# Mutational analysis of a minibinder against a bacterial response regulator

The target is a response regulator from a Betaproteobacteria bacterium, possibly a single domain of that protein.

Target sequence: MPLRVLIADDDRDTATMLAMVLRDEGHELHTSLRGDEVLEACRLLRPDVVIVDINMPGMSGYAIARELRERHGTLAPLLIAISGVWTRTSDRMVGTAVGFDHYLLKPCEPKEVVRLIEPLRSGLGESGAA

Starting minibinder sequence: MSKGEELYEKLKEAYEEGAKEGDDKKGMAAAAEVFFEFQKDPNLTDEEFEEQQKVFEKFLEEMDELFEKREKEKQ

Folding the sequences together gives this model.
């Protein structure tokens, strides 16, 4: 069953490449270029997956994740953070605290995103074995 | 004191209180809650909102430098 995926990233090239690969996998893709648009898009679209760039104009990716978890709890959507070129321990601590399920570094491999969301398509939830 | 300077001071205070038993994750979570409280202020201008984001990013960078320094001091 196809997933609804919202990509929130102001980098058009990254968003386009990721959208192409995920669309090729059969998913329904939507994009937002501003953080302040993401919450309304989530309310209207009810995506299964939200991929959020931490640094977007309008609203921090951290604040978006916190707000989504306050509105929807921990069940949905699956929240994937993408961040700049360096790994920061502090970013991961905050990301976990606000409710991100996964944290990827830019440039992210689209195939890695495909692998992360595939369990949702199978309908098995979080019970998979490593 | 600007709202940005007030935010930065409160981030440090929240981290120190949350981490006083040595749990950096609790400290960072407490700091993040302060940041969210500041961003919920209905009276924020767009410029103040952007300043707060930059202040939080600066705080995160400084915390990473602190964590890295502590790792080096262990060895």

All structures and binding outcomes described here are computational predictions, and none comes from an experiment.

## 1. Lys25Ser

The starting design is the first template, meaning the best design so far, against which each candidate is compared. Lys25Ser shortens a side chain on binder helix 2 that rests against target Met93.

The mutation is predicted to be neutral, and the template is retained. Ser25 only grazes Met93, which suggests that the lysine's contact with this methionine contributes little.

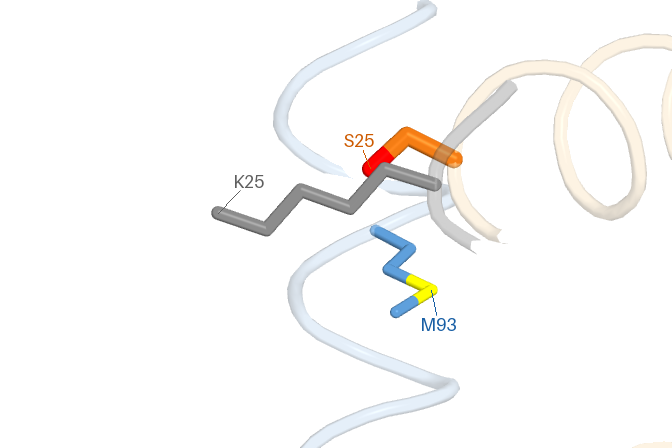
Lys25Ser beside target Met93, with the old side chain in gray, the new one in orange and the target in blue, as in all close-ups. The close-ups each come from a single predicted structure, whose polar contacts are dashed; only those that persist from model to model count as bonds in the text.

## 2. Gln39Glu + Leu60Lys

Gln39, on binder helix 2, makes only marginal contact with target Ser60. Leu60, on helix 3, lies against target Ser90 and forms a backbone hydrogen bond to it. This candidate places a charged residue at both positions.

Predicted affinity increases, and the candidate becomes the template. Glu39 hydrogen bonds to the backbone and side chain of target Ser60. Lys60 preserves the Ser90 contacts while adding a hydrogen bond to target Tyr62 and a salt bridge to target Asp91. Meanwhile, binder Phe35 loses its packing against Ser60, and binder Asp64 its hydrogen bond to the backbone of target Thr89. The new polar pairings probably outweigh these losses, although neither mutation can be credited separately.

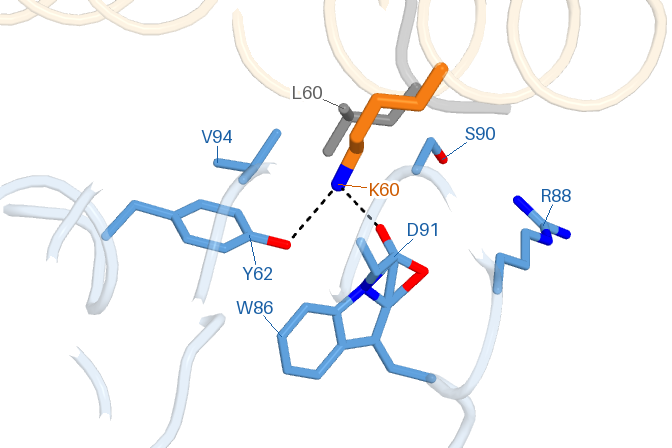
Leu60Lys among target Tyr62, Trp86, Arg88, Ser90, Asp91 and Val94.

## 3. Glu33Val + Asp64Ala

Two acidic binder residues are replaced by small nonpolar ones. In the template, Glu33 on helix 2 lies along target Arg66 and forms a salt bridge with it. Asp64 on helix 3 sits against target Ser90, hydrogen bonding to its backbone and hydroxyl.

The pair is predicted to be strongly deleterious and is discarded. No reliable bound arrangement emerges, so the new contacts are unknown. Neither replacement side chain can form a salt bridge or hydrogen bond, and the loss of polar anchoring at either site or both is a plausible cause.

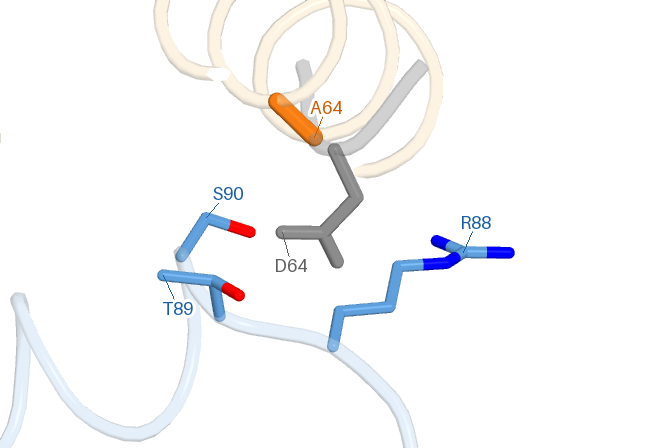
Asp64Ala with target Arg88, Thr89 and Ser90.

## 4. Met28Ala + Glu39Ala

Both mutations fall on binder helix 2. Met28 spans target Ser90, Met93 and Val94, while Glu39 supplies the hydrogen bonds to target Ser60.

The modelled interaction gets much weaker, and the template stands. The binder can no longer be placed on the target with confidence. Alanine has neither the reach of methionine nor the hydrogen bond acceptors of glutamate, so the candidate presumably gives up hydrophobic burial and a polar attachment together. Their separate costs are unresolved.

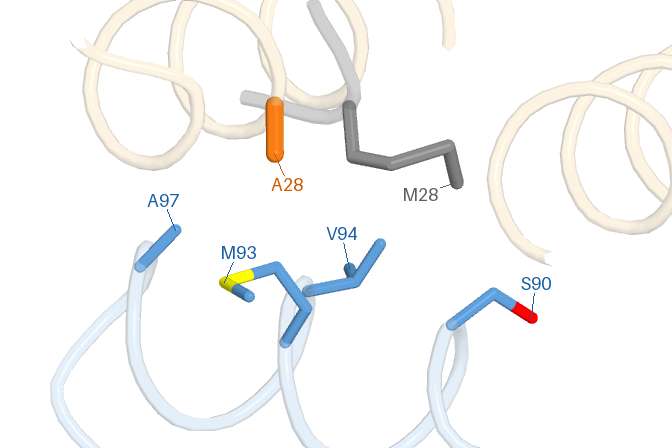
Met28Ala with target Ser90, Met93, Val94 and Ala97.

## 5. Met28Gln + Phe36Trp

Here binder Met28, which covers target Ser90, Met93 and Val94, becomes a polar residue of similar length. Phe36, which extends from the same helix toward target Tyr62, Arg66 and Val98, gains a larger ring system.

This candidate is far inferior by the score and is not kept. Its bound position is uncertain, leaving only chemical inference. A glutamine amide may be poorly accommodated against the nonpolar Met93 and Val94, and tryptophan may be too bulky for the space beside Tyr62 and Arg66. Either could account for the result.

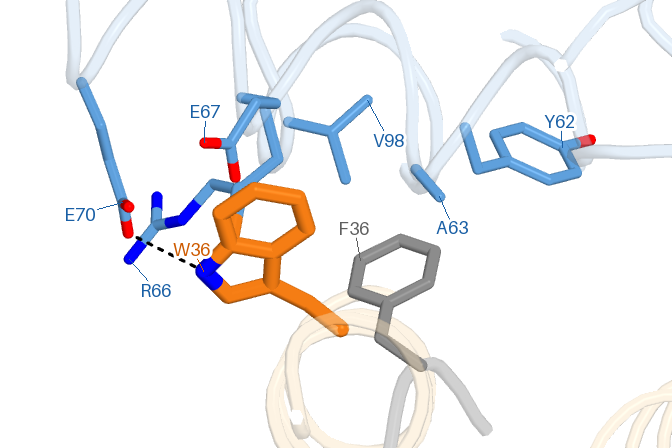
Phe36Trp with target Tyr62, Ala63, Arg66, Glu67, Glu70 and Val98.

## 6. Lys25Met + Asp64Tyr

Binder Lys25, in contact with target Met93, becomes an uncharged methionine. Binder Asp64, the hydrogen bonding partner of target Ser90, becomes a tyrosine.

Together the mutations are predicted to diminish binding sharply, and neither is carried forward. The model yields no dependable complex. Since position 25 tolerates serine, suspicion falls mainly on the aromatic ring at position 64, though this pair alone cannot establish that.

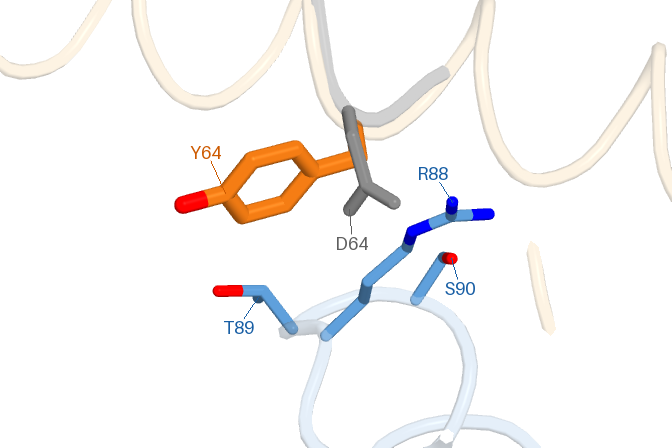
Asp64Tyr, with the variant superimposed on the earlier design's pose, near target Arg88, Thr89 and Ser90.

## 7. Asp64Tyr

Asp64Tyr is now made alone, replacing the short binder carboxylate that engages the backbone and hydroxyl of target Ser90.

Predicted affinity decreases steeply, so the template is unchanged. Again the binder has no well-defined placement. This mutation is thus sufficient for a large loss without Lys25Met. Tyrosine probably cannot reproduce the close hydrogen bonding geometry of aspartate, and its ring may crowd the start of the target helix at Thr89 and Ser90.

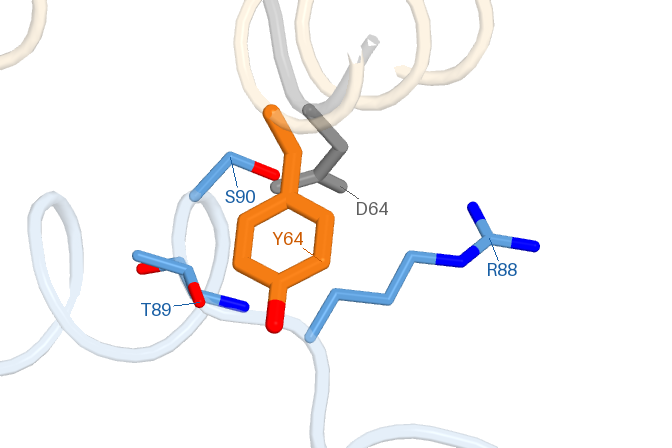
The single Asp64Tyr variant laid over the earlier design's pose, with target Arg88, Thr89 and Ser90.

## 8. Phe67Gln

Phe67, on binder helix 3, rests across target Thr89, Ser90 and Met93. The mutation exchanges its ring for a flexible, polar side chain.

Phe67Gln is predicted to be deleterious and is set aside. The complex is too uncertain for contacts to be assigned to Gln67. A likely explanation is that a flat hydrophobic face covers Thr89 and Met93 more effectively than an amide, which is costly to remove from water.

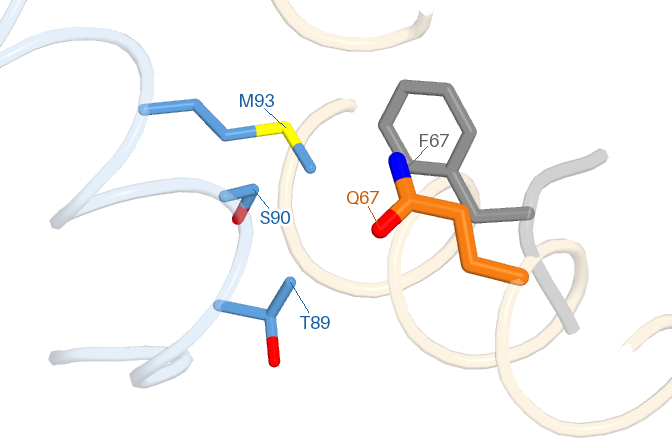
Phe67Gln with target Thr89, Ser90 and Met93.

## 9. Glu39Leu + Gln53Met

This candidate makes two binder positions facing a target loop hydrophobic. Glu39 hydrogen bonds to target Ser60, and Gln53, on helix 3, lightly brushes target Asn55, Met56 and Ser60.

By the score, the result is markedly inferior to the template, which remains in place. No trustworthy binding mode is found. The loop offers backbone and side-chain polar groups that leucine and methionine are ill equipped to satisfy, which may explain the loss, although the two effects cannot be separated.

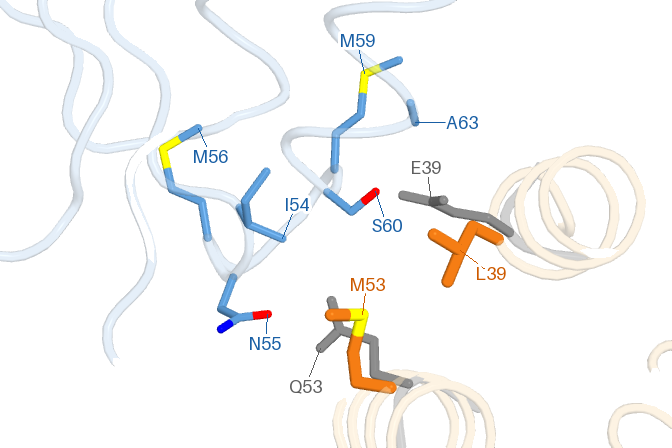
Glu39Leu + Gln53Met with target Ile54, Asn55, Met56, Met59, Ser60 and Ala63.

## 10. Phe49His + Phe56Ile

Two phenylalanines on binder helix 3 are replaced. Phe49 lies over target Gly58 and Met59, and Phe56 contacts target Tyr62 and Val94.

A large decrease in predicted affinity follows, and both phenylalanines stay. The model does not settle on a credible complex. Histidine is smaller and more polar than phenylalanine, while branched isoleucine lacks its flat face and reach, so poorer hydrophobic packing at one or both sites is a reasonable inference.

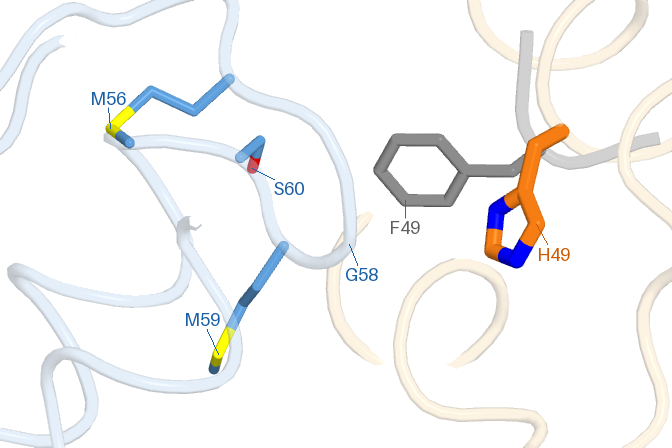
Phe49His, with the variant overlaid on the earlier design's pose, beside target Met56, Gly58, Met59 and Ser60.

## 11. Lys25Tyr + Lys60Glu

Binder Lys25, next to target Met93, becomes aromatic, and the charge at binder position 60 is reversed. In the template, Lys60 pairs with target Asp91, hydrogen bonds to target Tyr62, and meets target Ser90 through packing and a backbone hydrogen bond.

The modelled interaction gets weaker, and the candidate is dropped. Tyr25 contacts target Met93 and Thr96, and binder Asp64 regains its hydrogen bond to the backbone of target Thr89. Glu60 still touches Ser90 and finds a salt bridge with target Arg88, but it loses the lysine's hydrogen bonds and brings a negative charge close to Asp91. Turning that attraction into repulsion probably outweighs the gains, though a contribution from Tyr25 is not excluded.

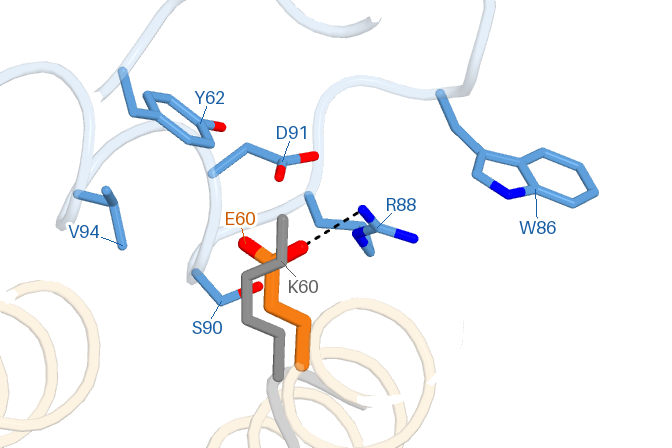
Lys60Glu among target Tyr62, Trp86, Arg88, Ser90, Asp91 and Val94.

## 12. Asp64Asn

Binder Asp64, hydrogen bonded to target Ser90, is changed to its uncharged amide counterpart.

Predicted affinity is essentially unchanged, and the template keeps aspartate. Asn64 maintains the hydrogen bonds to Ser90 and also reaches the backbone of target Thr89. Set beside Asp64Tyr, this suggests that the position depends on compact shape and hydrogen bonding more than on negative charge. The loss in the candidate containing Asp64Ala is consistent with that reading.

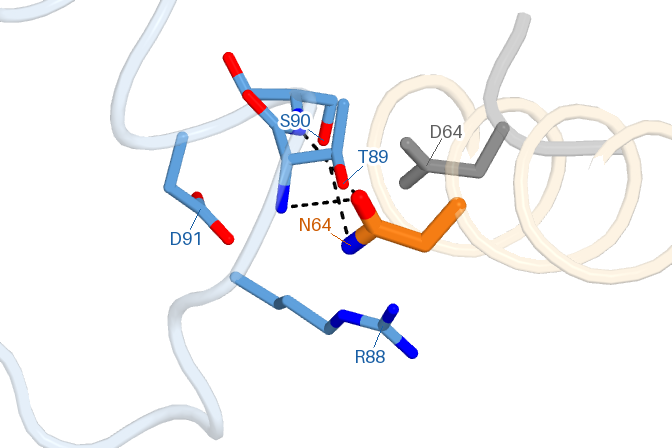
Asp64Asn with target Arg88, Thr89, Ser90 and Asp91.

## 13. Lys25Arg + Phe35Tyr

Two conservative mutations are made on binder helix 2, where Lys25 leans on target Met93 and Phe35 has only a glancing contact with target Ser60.

The combination is predicted to be beneficial and becomes the new template. Arg25 still lies against Met93, and Tyr35 remains at the fringe of Ser60. The contacts therefore do not explain the improvement or show which mutation produces it.

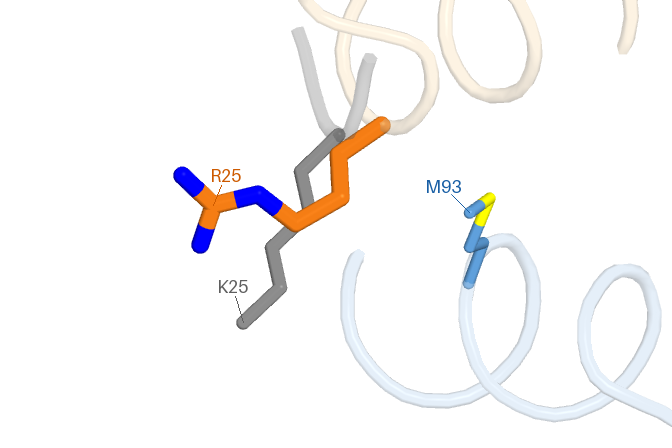
Lys25Arg beside target Met93.

## 14. Glu57His + Phe67Trp

Glu57, on binder helix 3, hydrogen bonds to target Asn55 and forms a salt bridge with target Arg88, while lying near the like charge of target Asp91. Phe67, further along the helix, contacts target Thr89 and Met93.

The candidate is inferior by the score and is not adopted. His57 touches target Val85 but gives up the glutamate's polar contacts. Trp67 covers Thr89, Ser90 and Met93 of the target, and binder Glu68 picks up a salt bridge with Arg88. On helix 2, however, binder Asp24, Met28 and Phe36 lose their packing against target Met93, Val94 and Ala63, respectively. The lost polar contacts, or a shift of the binder around the larger ring, could be responsible.

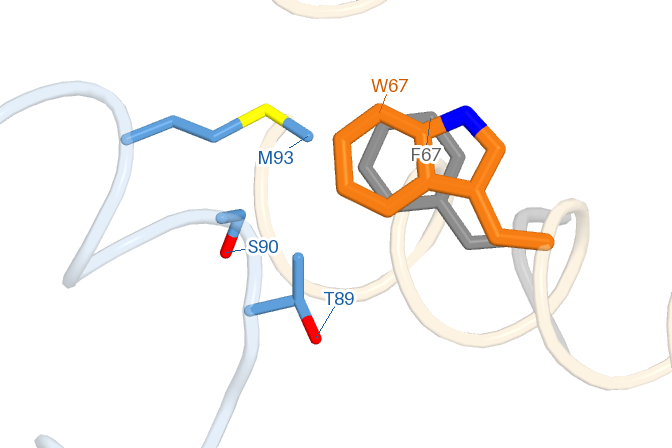
Phe67Trp with target Thr89, Ser90 and Met93.

## 15. Phe36Leu

In the current template, binder Phe36 sits against target Tyr62, Ala63, Arg66 and Val98. The mutation substitutes a smaller, aliphatic side chain.

Phe36Leu is predicted to boost binding substantially, and this candidate becomes the template. Leu36 retains the contacts with Tyr62, Ala63 and Arg66 but no longer reaches Val98. Elsewhere, binder Phe56 gains packing against target Val94, and binder Lys40 is no longer close to the like charge of Arg66. The smaller residue may let the helices seat more favorably. A site with limited room would also fit the loss in the candidate containing Phe36Trp.

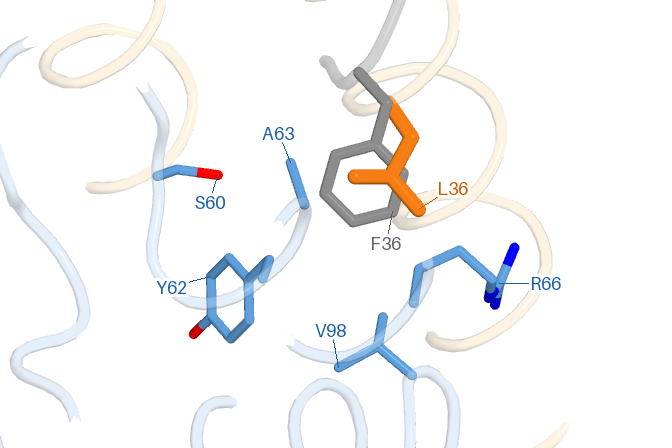
Phe36Leu with target Ser60, Tyr62, Ala63, Arg66 and Val98.

## 16. Glu9Ile

Glu9 lies on binder helix 1 and has no persistent contact with the target. It is replaced by hydrophobic isoleucine.

The change is predicted to be neutral and is not retained. Ile9 likewise finds no consistent partner on the target, so the position probably lies outside the binding surface.

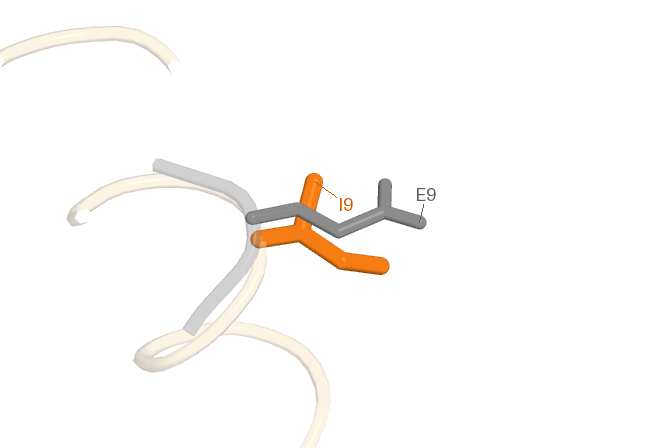
Glu9Ile, with no target residue near enough to be drawn.

## The resulting design and the preferences of the target

The best design is candidate 15, which carries Lys25Arg + Phe35Tyr + Phe36Leu + Gln39Glu + Leu60Lys. It is far superior to the starting design by the score, and its interface is modelled with confidence.

Final sequence: MSKGEELYEKLKEAYEEGAKEGDDRKGMAAAAEVYLEFEKDPNLTDEEFEEQQKVFEKFKEEMDELFEKREKEKQ

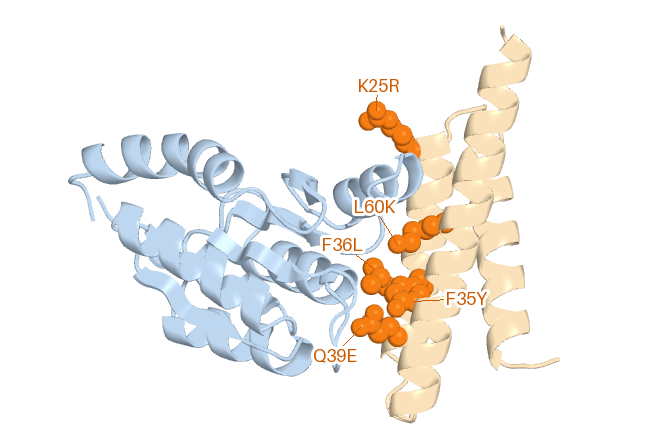
The whole final complex, with the target in pale blue, the binder in pale orange and the side chains that differ from the start as orange spheres.

The predictions favor a hydrophobic face on binder helices 2 and 3 with carefully matched side-chain sizes. Binder Met28, Ala32, Phe56 and Phe67 cover the target helix bearing Met93 and Val94, while binder Phe49 lies on the target loop from Pro57 to Met59. The clearest single preference is for leucine over phenylalanine at binder position 36, facing target Tyr62, Ala63 and Arg66. Binder Arg25 and Tyr35, which in the final model touch target Met93 and Tyr62 respectively, are favored as a pair for reasons that remain unclear.

Around this face, the predictions favor specific polar partners. Binder position 64 suits a short hydrogen bonding residue, aspartate or asparagine, against target Thr89 and Ser90. Evidence from paired mutations supports glutamate at binder position 39 for target Ser60, lysine at 60 for target Tyr62 and Asp91, and retention of binder Glu33 opposite target Arg66 and of binder Gln53 and Glu57 near target Asn55.

On the binder, single mutations argue against tyrosine at position 64 and glutamine at 67. With less certainty about individual positions, the predictions also disfavor a negative charge at 60, tryptophan at 36 or 67, nonpolar replacements for the polar anchors, and smaller or more polar residues at 28, 49 and 56.